Reshaping a small helical binder against an epididymal secretory protein 4-like target

The target is epididymal secretory protein 4-like from Pogona vitticeps, possibly one domain of the full protein. Every structure and every ranking described here is a model's prediction; none is a laboratory measurement.

Target sequence: MNSIMWRFLLAILCVIDFASNITVQPNFEVEKYSGKWYTVAVVMNLGGLTNPNSHPQTVEILEDGDLVVHIEMPEEDCKRLHFDLCMSGKPGRFRRISGKQDNPVTVIETDYASFAIIGVQTGSIRALHLYSRTSEASDAVKEKYLFVAKCINFPVNKLIYLTVQTDMCEPPSAFPDFGDTCKAEEAE

The binder is a minibinder of 64 residues built from three helices.

Starting binder sequence: MIDKEDNKGIAFLLILFGAPSLSLFTEEDFKELKEIEEADDEEAERRLKKFYERLKKRKEKKKQ

In the predicted starting pose, helix 1 of the binder lies against the target's strands. Its Asn7, Ile10 and Ala11 meet target Leu81, Phe12 rests on Arg96, Asn103 and Val120, and Ile15 sits among Phe83, Val120 and His129. The loop after helix 1 passes target Met44, Leu49 and Met73. On helix 2, Glu37 forms a salt bridge with target Arg96. Helix 3 runs past Gln101, Ser124 and Ile125 towards the target loop around Leu46 to Thr50, where Tyr52 and Leu55 settle. Each design below alters the incumbent, meaning the best design so far, and replaces it only if it is predicted to be better.

1. The first design makes one replacement on helix 3, Glu45 to Leu. Benchmarked against the incumbent, the Glu45 to Leu variant is predicted to rank lower for binding. Glu45 packs against target Gly123, Ser124 and Ile125, and its side chain hydrogen-bonds to both the backbone and the side chain of Ser124. The model finds no dependable placement for Leu45. A likely reason is that leucine cannot replace those hydrogen bonds. The incumbent keeps Glu45.

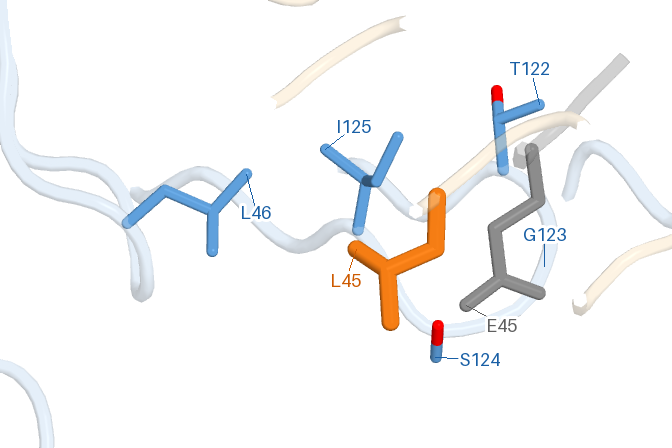
Glu45 to Leu on the binder, with the old side chain gray, the new one orange and target residues, including Ser124 and Ile125, in blue. The close-ups each come from a single predicted structure, whose polar contacts are dashed; the discussion ignores those that don't recur across predictions.

2. This design combines Phe12 to Gln on helix 1 with Phe17 to Val and Gly18 to Gln in the loop that follows. The binder bearing these replacements is predicted to underperform the incumbent. Phe12 had packed on target Arg96, Asn103 and Val120; Gln12 instead hydrogen-bonds to Gln101. Val17 still packs on Met44, as Phe17 did. Gln18 gains contacts with Thr39, Asn53 and Leu162 and hydrogen bonds to His55, where glycine had made only marginal contact. Perhaps the smaller or more polar side chains give up too much hydrophobic surface, but the three effects cannot be separated. None is kept.

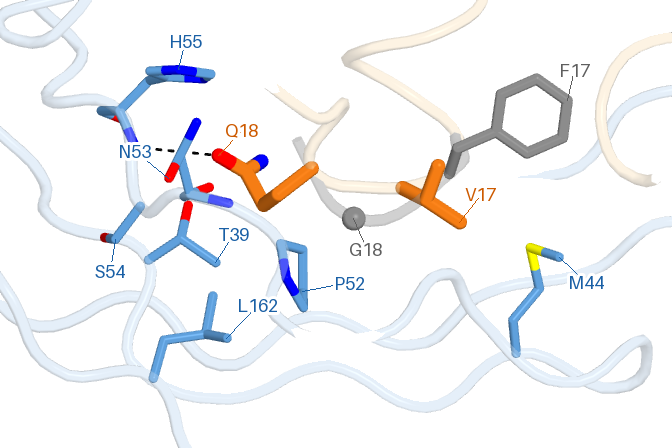
Phe17 to Val and Gly18 to Gln in the binder's loop, near target Met44, His55 and Leu162.

3. Here Gly18 becomes Asn, Glu37 on helix 2 becomes Met, and Ala39 in the next loop becomes Val. With the three replacements introduced, the predicted affinity of the binder for the target falls. Glu37 had a salt bridge with target Arg96 and a hydrogen bond to Ser98, while the backbones of Glu37 and Ala39 both hydrogen-bonded to Gln101. None of the new residues is placed reliably. Methionine carries no charge to pair with Arg96, which probably hurts, though the other two changes may contribute. The incumbent stands.

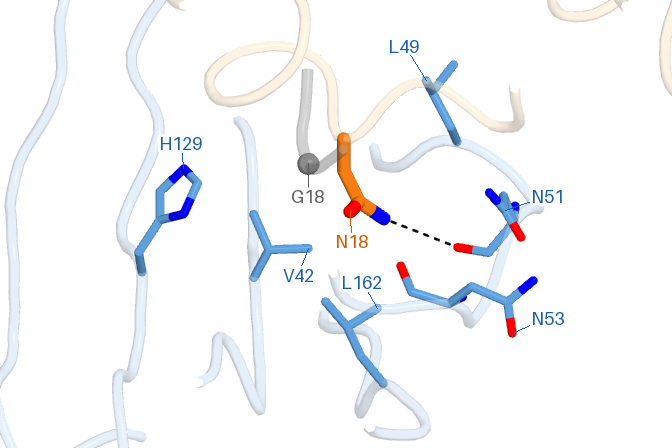
Gly18 to Asn on the binder, close to target Val42, Asn53 and Leu162.

4. This design replaces Ile15 with Phe on helix 1, and Lys59 and Lys63 with Gln on helix 3. Variant Ile15 to Phe, Lys59 to Gln and Lys63 to Gln on the binder; predicted affinity increased by a large margin relative to the incumbent. Phe15 keeps the packing on target Phe83 and Val120, reaches Tyr131, and retains its backbone hydrogen bond to His129. Gln59 packs on Leu49 as well as Thr50 and hydrogen-bonds to the backbone of Thr50. Residue 63 has no lasting target contact before or after. The larger aromatic ring plausibly suits this hydrophobic, aromatic patch, but the gain belongs to the set. All three replacements are carried forward.

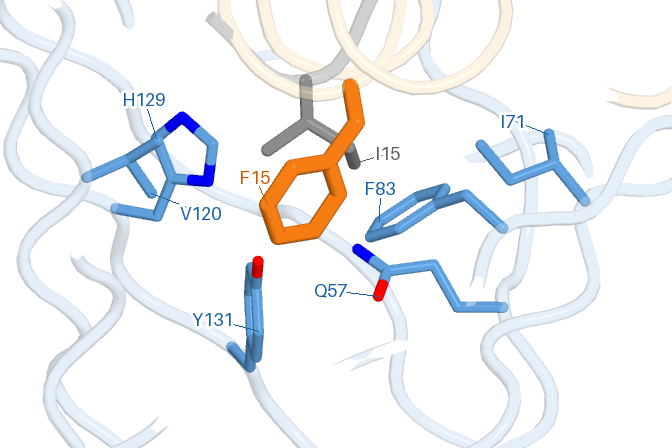
Ile15 to Phe on the binder, facing target Phe83, Val120, His129 and Tyr131.

5. A single replacement on helix 3 turns Ala44 into Leu. Benchmarked against the incumbent, the Ala44 to Leu variant is predicted to rank lower for binding. Ala44 only grazes target Gln101, whereas Leu44 packs on both Gln101 and Thr122. Elsewhere, Phe12 loses Val105 and Phe17 loses Leu49. The extra bulk may cost more in those neighbours than it earns locally. Ala44 stays.

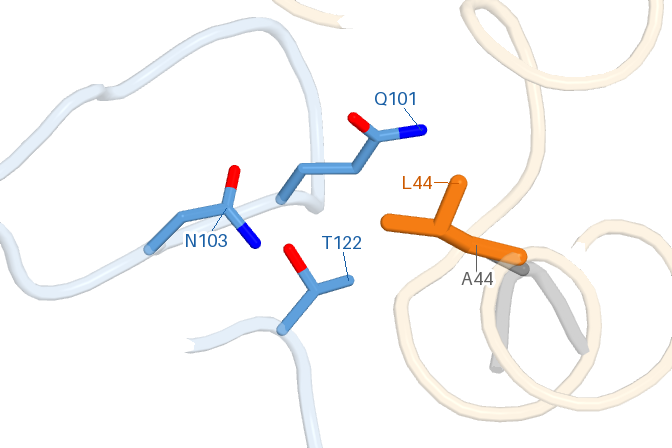
Ala44 to Leu on the binder, beside target Gln101 and Thr122.

6. Three replacements come together: Asp40 to Tyr in the loop before helix 3, and Glu45 to Arg and Lys56 to Arg on that helix. The binder bearing them is predicted to underperform the incumbent. Tyr40 trades packing on target Lys100 for packing on Arg96, Ser98 and Gln101, plus a hydrogen bond to Arg96. Arg56 keeps its hydrogen bond to the backbone of Leu46 and adds one to that of Gly48. Arg45, however, loses the hydrogen bonds to Ser124, and the backbone links from Ile36 and Glu37 to Gln101 disappear. The losses at Ser124 and Gln101 may outweigh the new contacts. Nothing is carried forward.

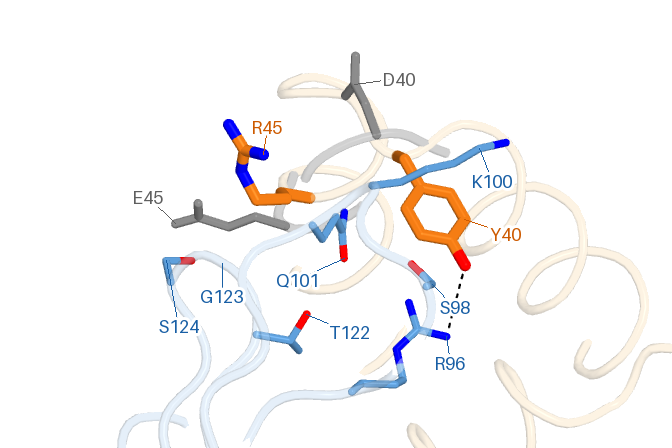
Asp40 to Tyr and Glu45 to Arg on the binder, around target Arg96, Gln101 and Ser124.

7. Ala19, in the loop after helix 1, becomes Asp. With Ala19 to Asp introduced, the predicted affinity of the binder for the target falls. Ala19 had bonded through its backbone to target His55 and packed on Ile71. Asp19 pairs backbone to backbone with Asn53 instead, and its side chain hydrogen-bonds to His55, but the packing on Ile71 is gone. One plausible cost is a charged side chain taking the place of a small nonpolar one. Ala19 remains.

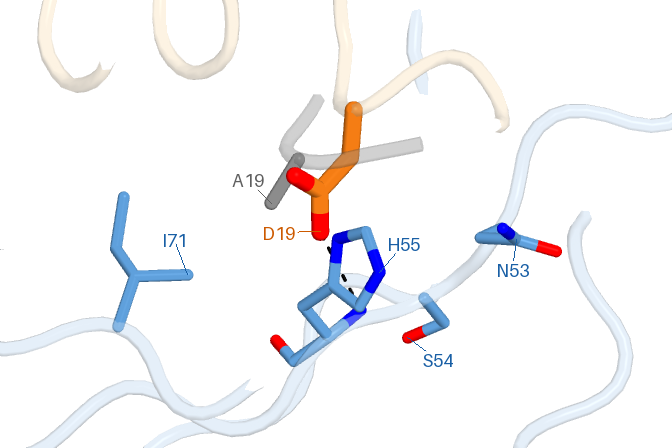
Ala19 to Asp on the binder, near target Asn53, His55 and Ile71.

8. This design joins Phe15 to Tyr on helix 1, Leu22 to Asn in the loop and Ile36 to Tyr on helix 2. Variant Phe15 to Tyr, Leu22 to Asn and Ile36 to Tyr on the binder; predicted affinity decreased relative to the incumbent. Tyr15 keeps the packing of Phe15, adds target Val69 and Val105, and hydrogen-bonds to Tyr131. Asn22 still touches Met73 and Glu76, and Tyr36 packs on Gln101 and hydrogen-bonds to Thr122. On paper these contacts look richer, so they do not explain the drop. The incumbent is unchanged.

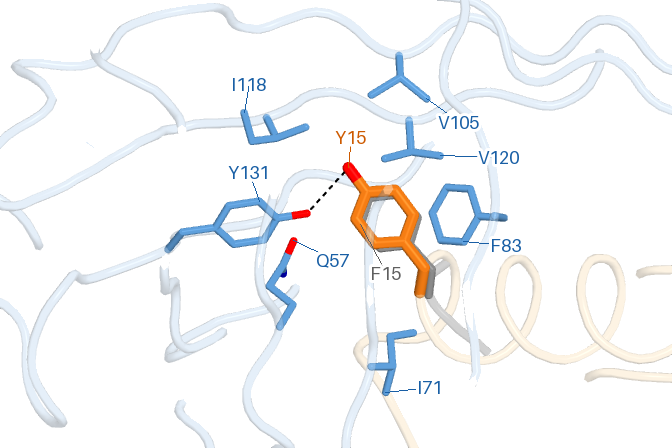
Phe15 to Tyr on the binder, among target Phe83, Val105, Val120 and Tyr131.

9. Leu16 on helix 1 becomes Ile, a side chain of the same size but a different shape. Benchmarked against the incumbent, the Leu16 to Ile variant is predicted to rank lower for binding. Leu16 packs on target Met44 and Val120; Ile16 loses both, keeping only its backbone hydrogen bond to His129. Losing that hydrophobic packing is a reasonable explanation. Leu16 stays.

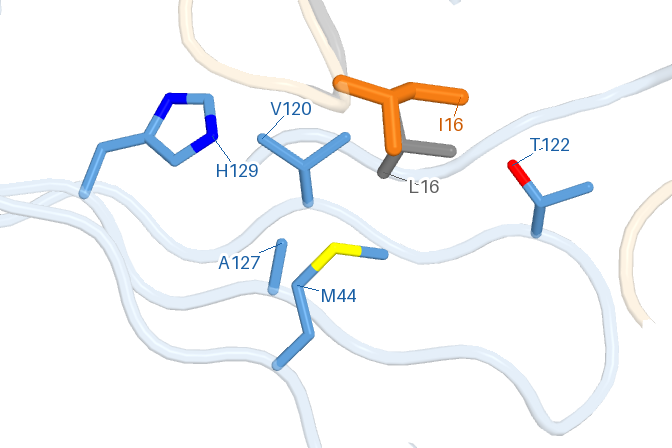
Leu16 to Ile on the binder, next to target Met44, Val120 and His129.

10. Phe12 on helix 1 becomes Lys. The binder bearing Phe12 to Lys is predicted to perform about like the incumbent. Phe12 packs on target Phe83, Arg96, Asn103, Val105 and Val120. Lys12 gives up that packing and places its positive charge near that of Arg96, but it hydrogen-bonds to Thr122, while binder Asn7 gains a hydrogen bond to Lys79. These gains may offset the losses. Without a clear advantage, the replacement is not adopted.

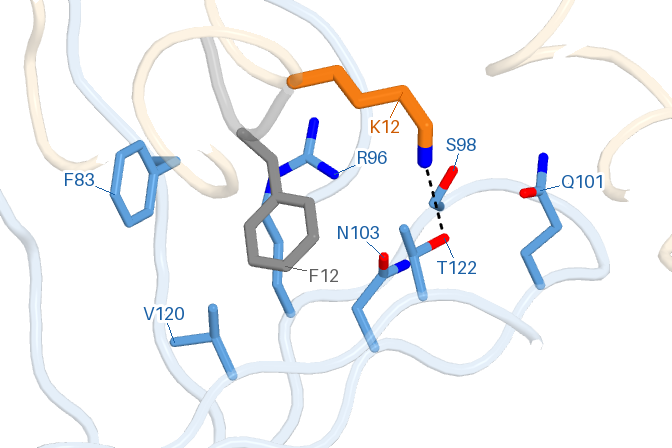
Phe12 to Lys on the binder, near target Arg96, Val120 and Thr122.

11. Glu5, near the start of helix 1, becomes Phe. With Glu5 to Phe introduced, the predicted affinity of the binder for the target falls. Neither residue makes a lasting contact with the target, so the interface offers no explanation. Glu5 is retained.

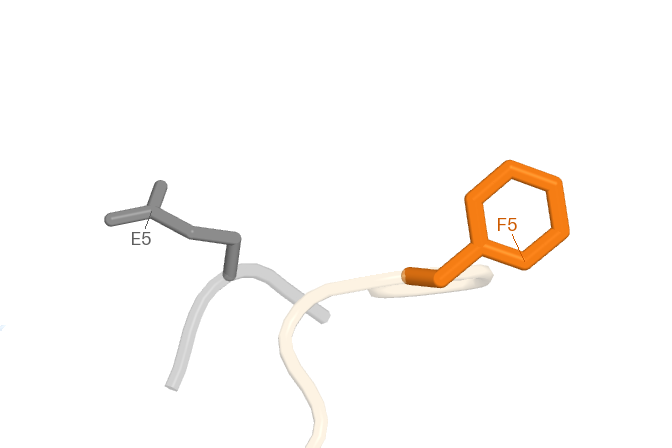
Glu5 to Phe on the binder, the old binder laid onto the new pose, with no target residue close enough to be drawn.

12. Lys8 on helix 1 becomes Thr, Gly18 in the loop becomes Ser, and Glu45 on helix 3 becomes Gln. Variant Lys8 to Thr, Gly18 to Ser and Glu45 to Gln on the binder; predicted affinity decreased sharply relative to the incumbent. Gln45 preserves the hydrogen bonds to target Ser124 but no longer packs on Ile125. Ser18 makes only fleeting contacts, much like glycine, and Thr8 gains a backbone hydrogen bond to Arg96. Elsewhere, Ala19 loses its backbone pairing with His55 and Phe12 its packing on Val105. These shifts hardly account for so large a drop, and no single replacement can be blamed. The incumbent holds.

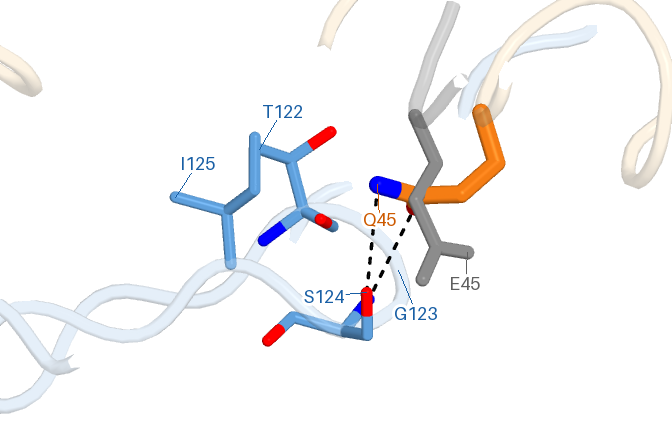
Glu45 to Gln on the binder, against target Gly123, Ser124 and Ile125.

13. Helix 2 takes three neighbouring replacements: Ile36 to Leu, Glu37 to Lys and Glu38 to Gln. Benchmarked against the incumbent, this variant is predicted to rank lower for binding. Leu36 keeps the backbone hydrogen bond to target Gln101, and residue 38 matters little to the contacts either way. Lys37 loses the salt bridge with Arg96 and the hydrogen bond to Ser98. Putting a positive charge where a negative one had faced arginine is the likeliest cost, though the changes were made together. Glu37 stays, as do its neighbours.

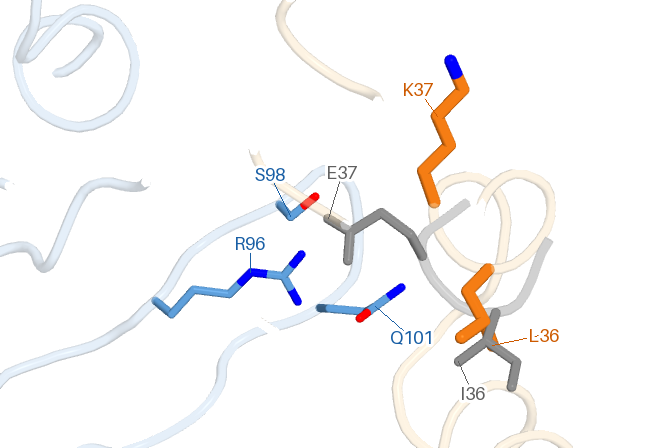
Ile36 to Leu and Glu37 to Lys on the binder, near target Arg96, Ser98 and Gln101.

14. Phe12 becomes Ala and Leu16 becomes Gly on helix 1, while Gln59 on helix 3 becomes Asn. The binder bearing these replacements is predicted to underperform the incumbent by a large margin. Ala12 retains only target Phe83, Gly16 loses its packing on Met44 and Val120, and Asn59 still reaches Leu49 and Thr50. The whole pose shifts, and Phe15 comes away from Phe83, Val120 and His129. Stripping large hydrophobic side chains from helix 1 probably loosens its hold, although the share of each change is unknown. All three are dropped.

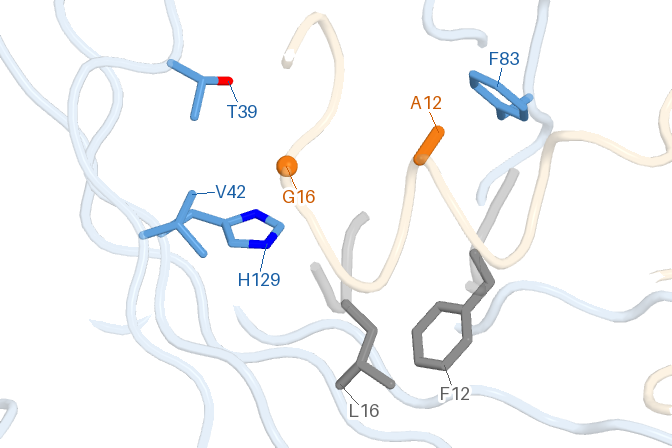
Phe12 to Ala and Leu16 to Gly on the binder, the old binder laid onto the new pose, with target Phe83 and His129 among the residues drawn.

15. Gly18 in the loop after helix 1 becomes Pro. With Gly18 to Pro introduced, the predicted affinity of the binder for the target rises. Glycine had barely brushed its surroundings, whereas Pro18 packs on target Val42 and Leu162. Phe12 shifts too, gaining Gln101 but leaving Phe83, Asn103 and Val105, and Asn7 hydrogen-bonds to Lys79. The added nonpolar surface beside valine and leucine is a plausible source of the gain. Pro18 joins the incumbent.

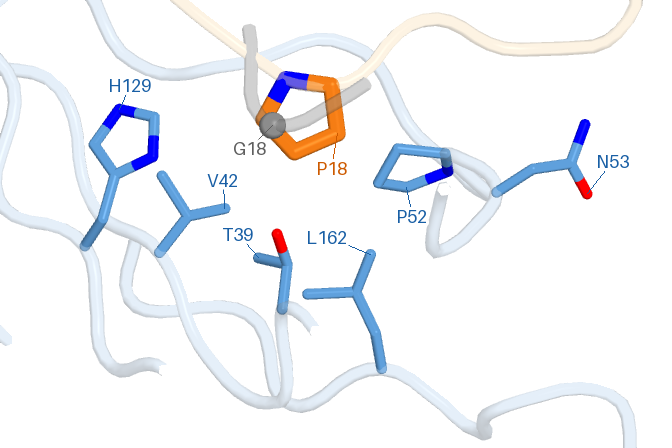
Gly18 to Pro on the binder, packed by target Val42 and Leu162.

This last design is the overall best, predicted to bind far better than the starting one. It carries Phe15, Pro18, Gln59 and Gln63.

Final binder sequence: MIDKEDNKGIAFLLFLFPAPSLSLFTEEDFKELKEIEEADDEEAERRLKKFYERLKKRQEKKQQ

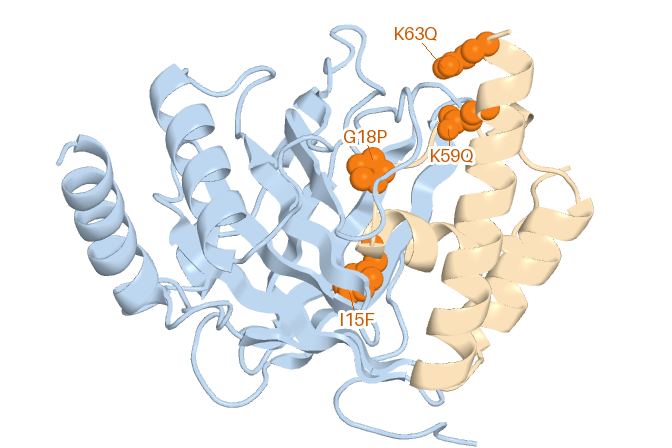
The whole final complex, target pale blue and binder pale orange, with the side chains changed from the start, at positions 15, 18, 59 and 63, as orange spheres.

What this target wants from a binder, as far as the predictions go, is a hydrophobic first helix. They favor a large aromatic side chain at position 15, facing target Phe83, Val105 and Val120, and leucine at 16, since isoleucine alone ranks lower. Position 12 is more tolerant: lysine matches phenylalanine, while glutamine and alanine appear only in weaker combinations. In the following loop, proline is favored at 18, beside Val42 and Leu162; polar residues there fared worse, though always in company. Small, uncharged Ala19 is preferred to aspartate.

On the polar side, the predictions favor glutamate at 37, opposite Arg96, and at 45, beside Ser124. Leucine at 45 is worse on its own; the other substitutes at both positions were tested only in mixed sets. Alanine at 44 is preferred to leucine. Glutamine at 59 suits the Leu49 and Thr50 loop, but its own contribution was never isolated. The things to avoid are losing the negative charge near Arg96, trimming helix 1, and assuming that more contacts mean tighter binding, because several designs gained contacts and were still predicted to be weaker.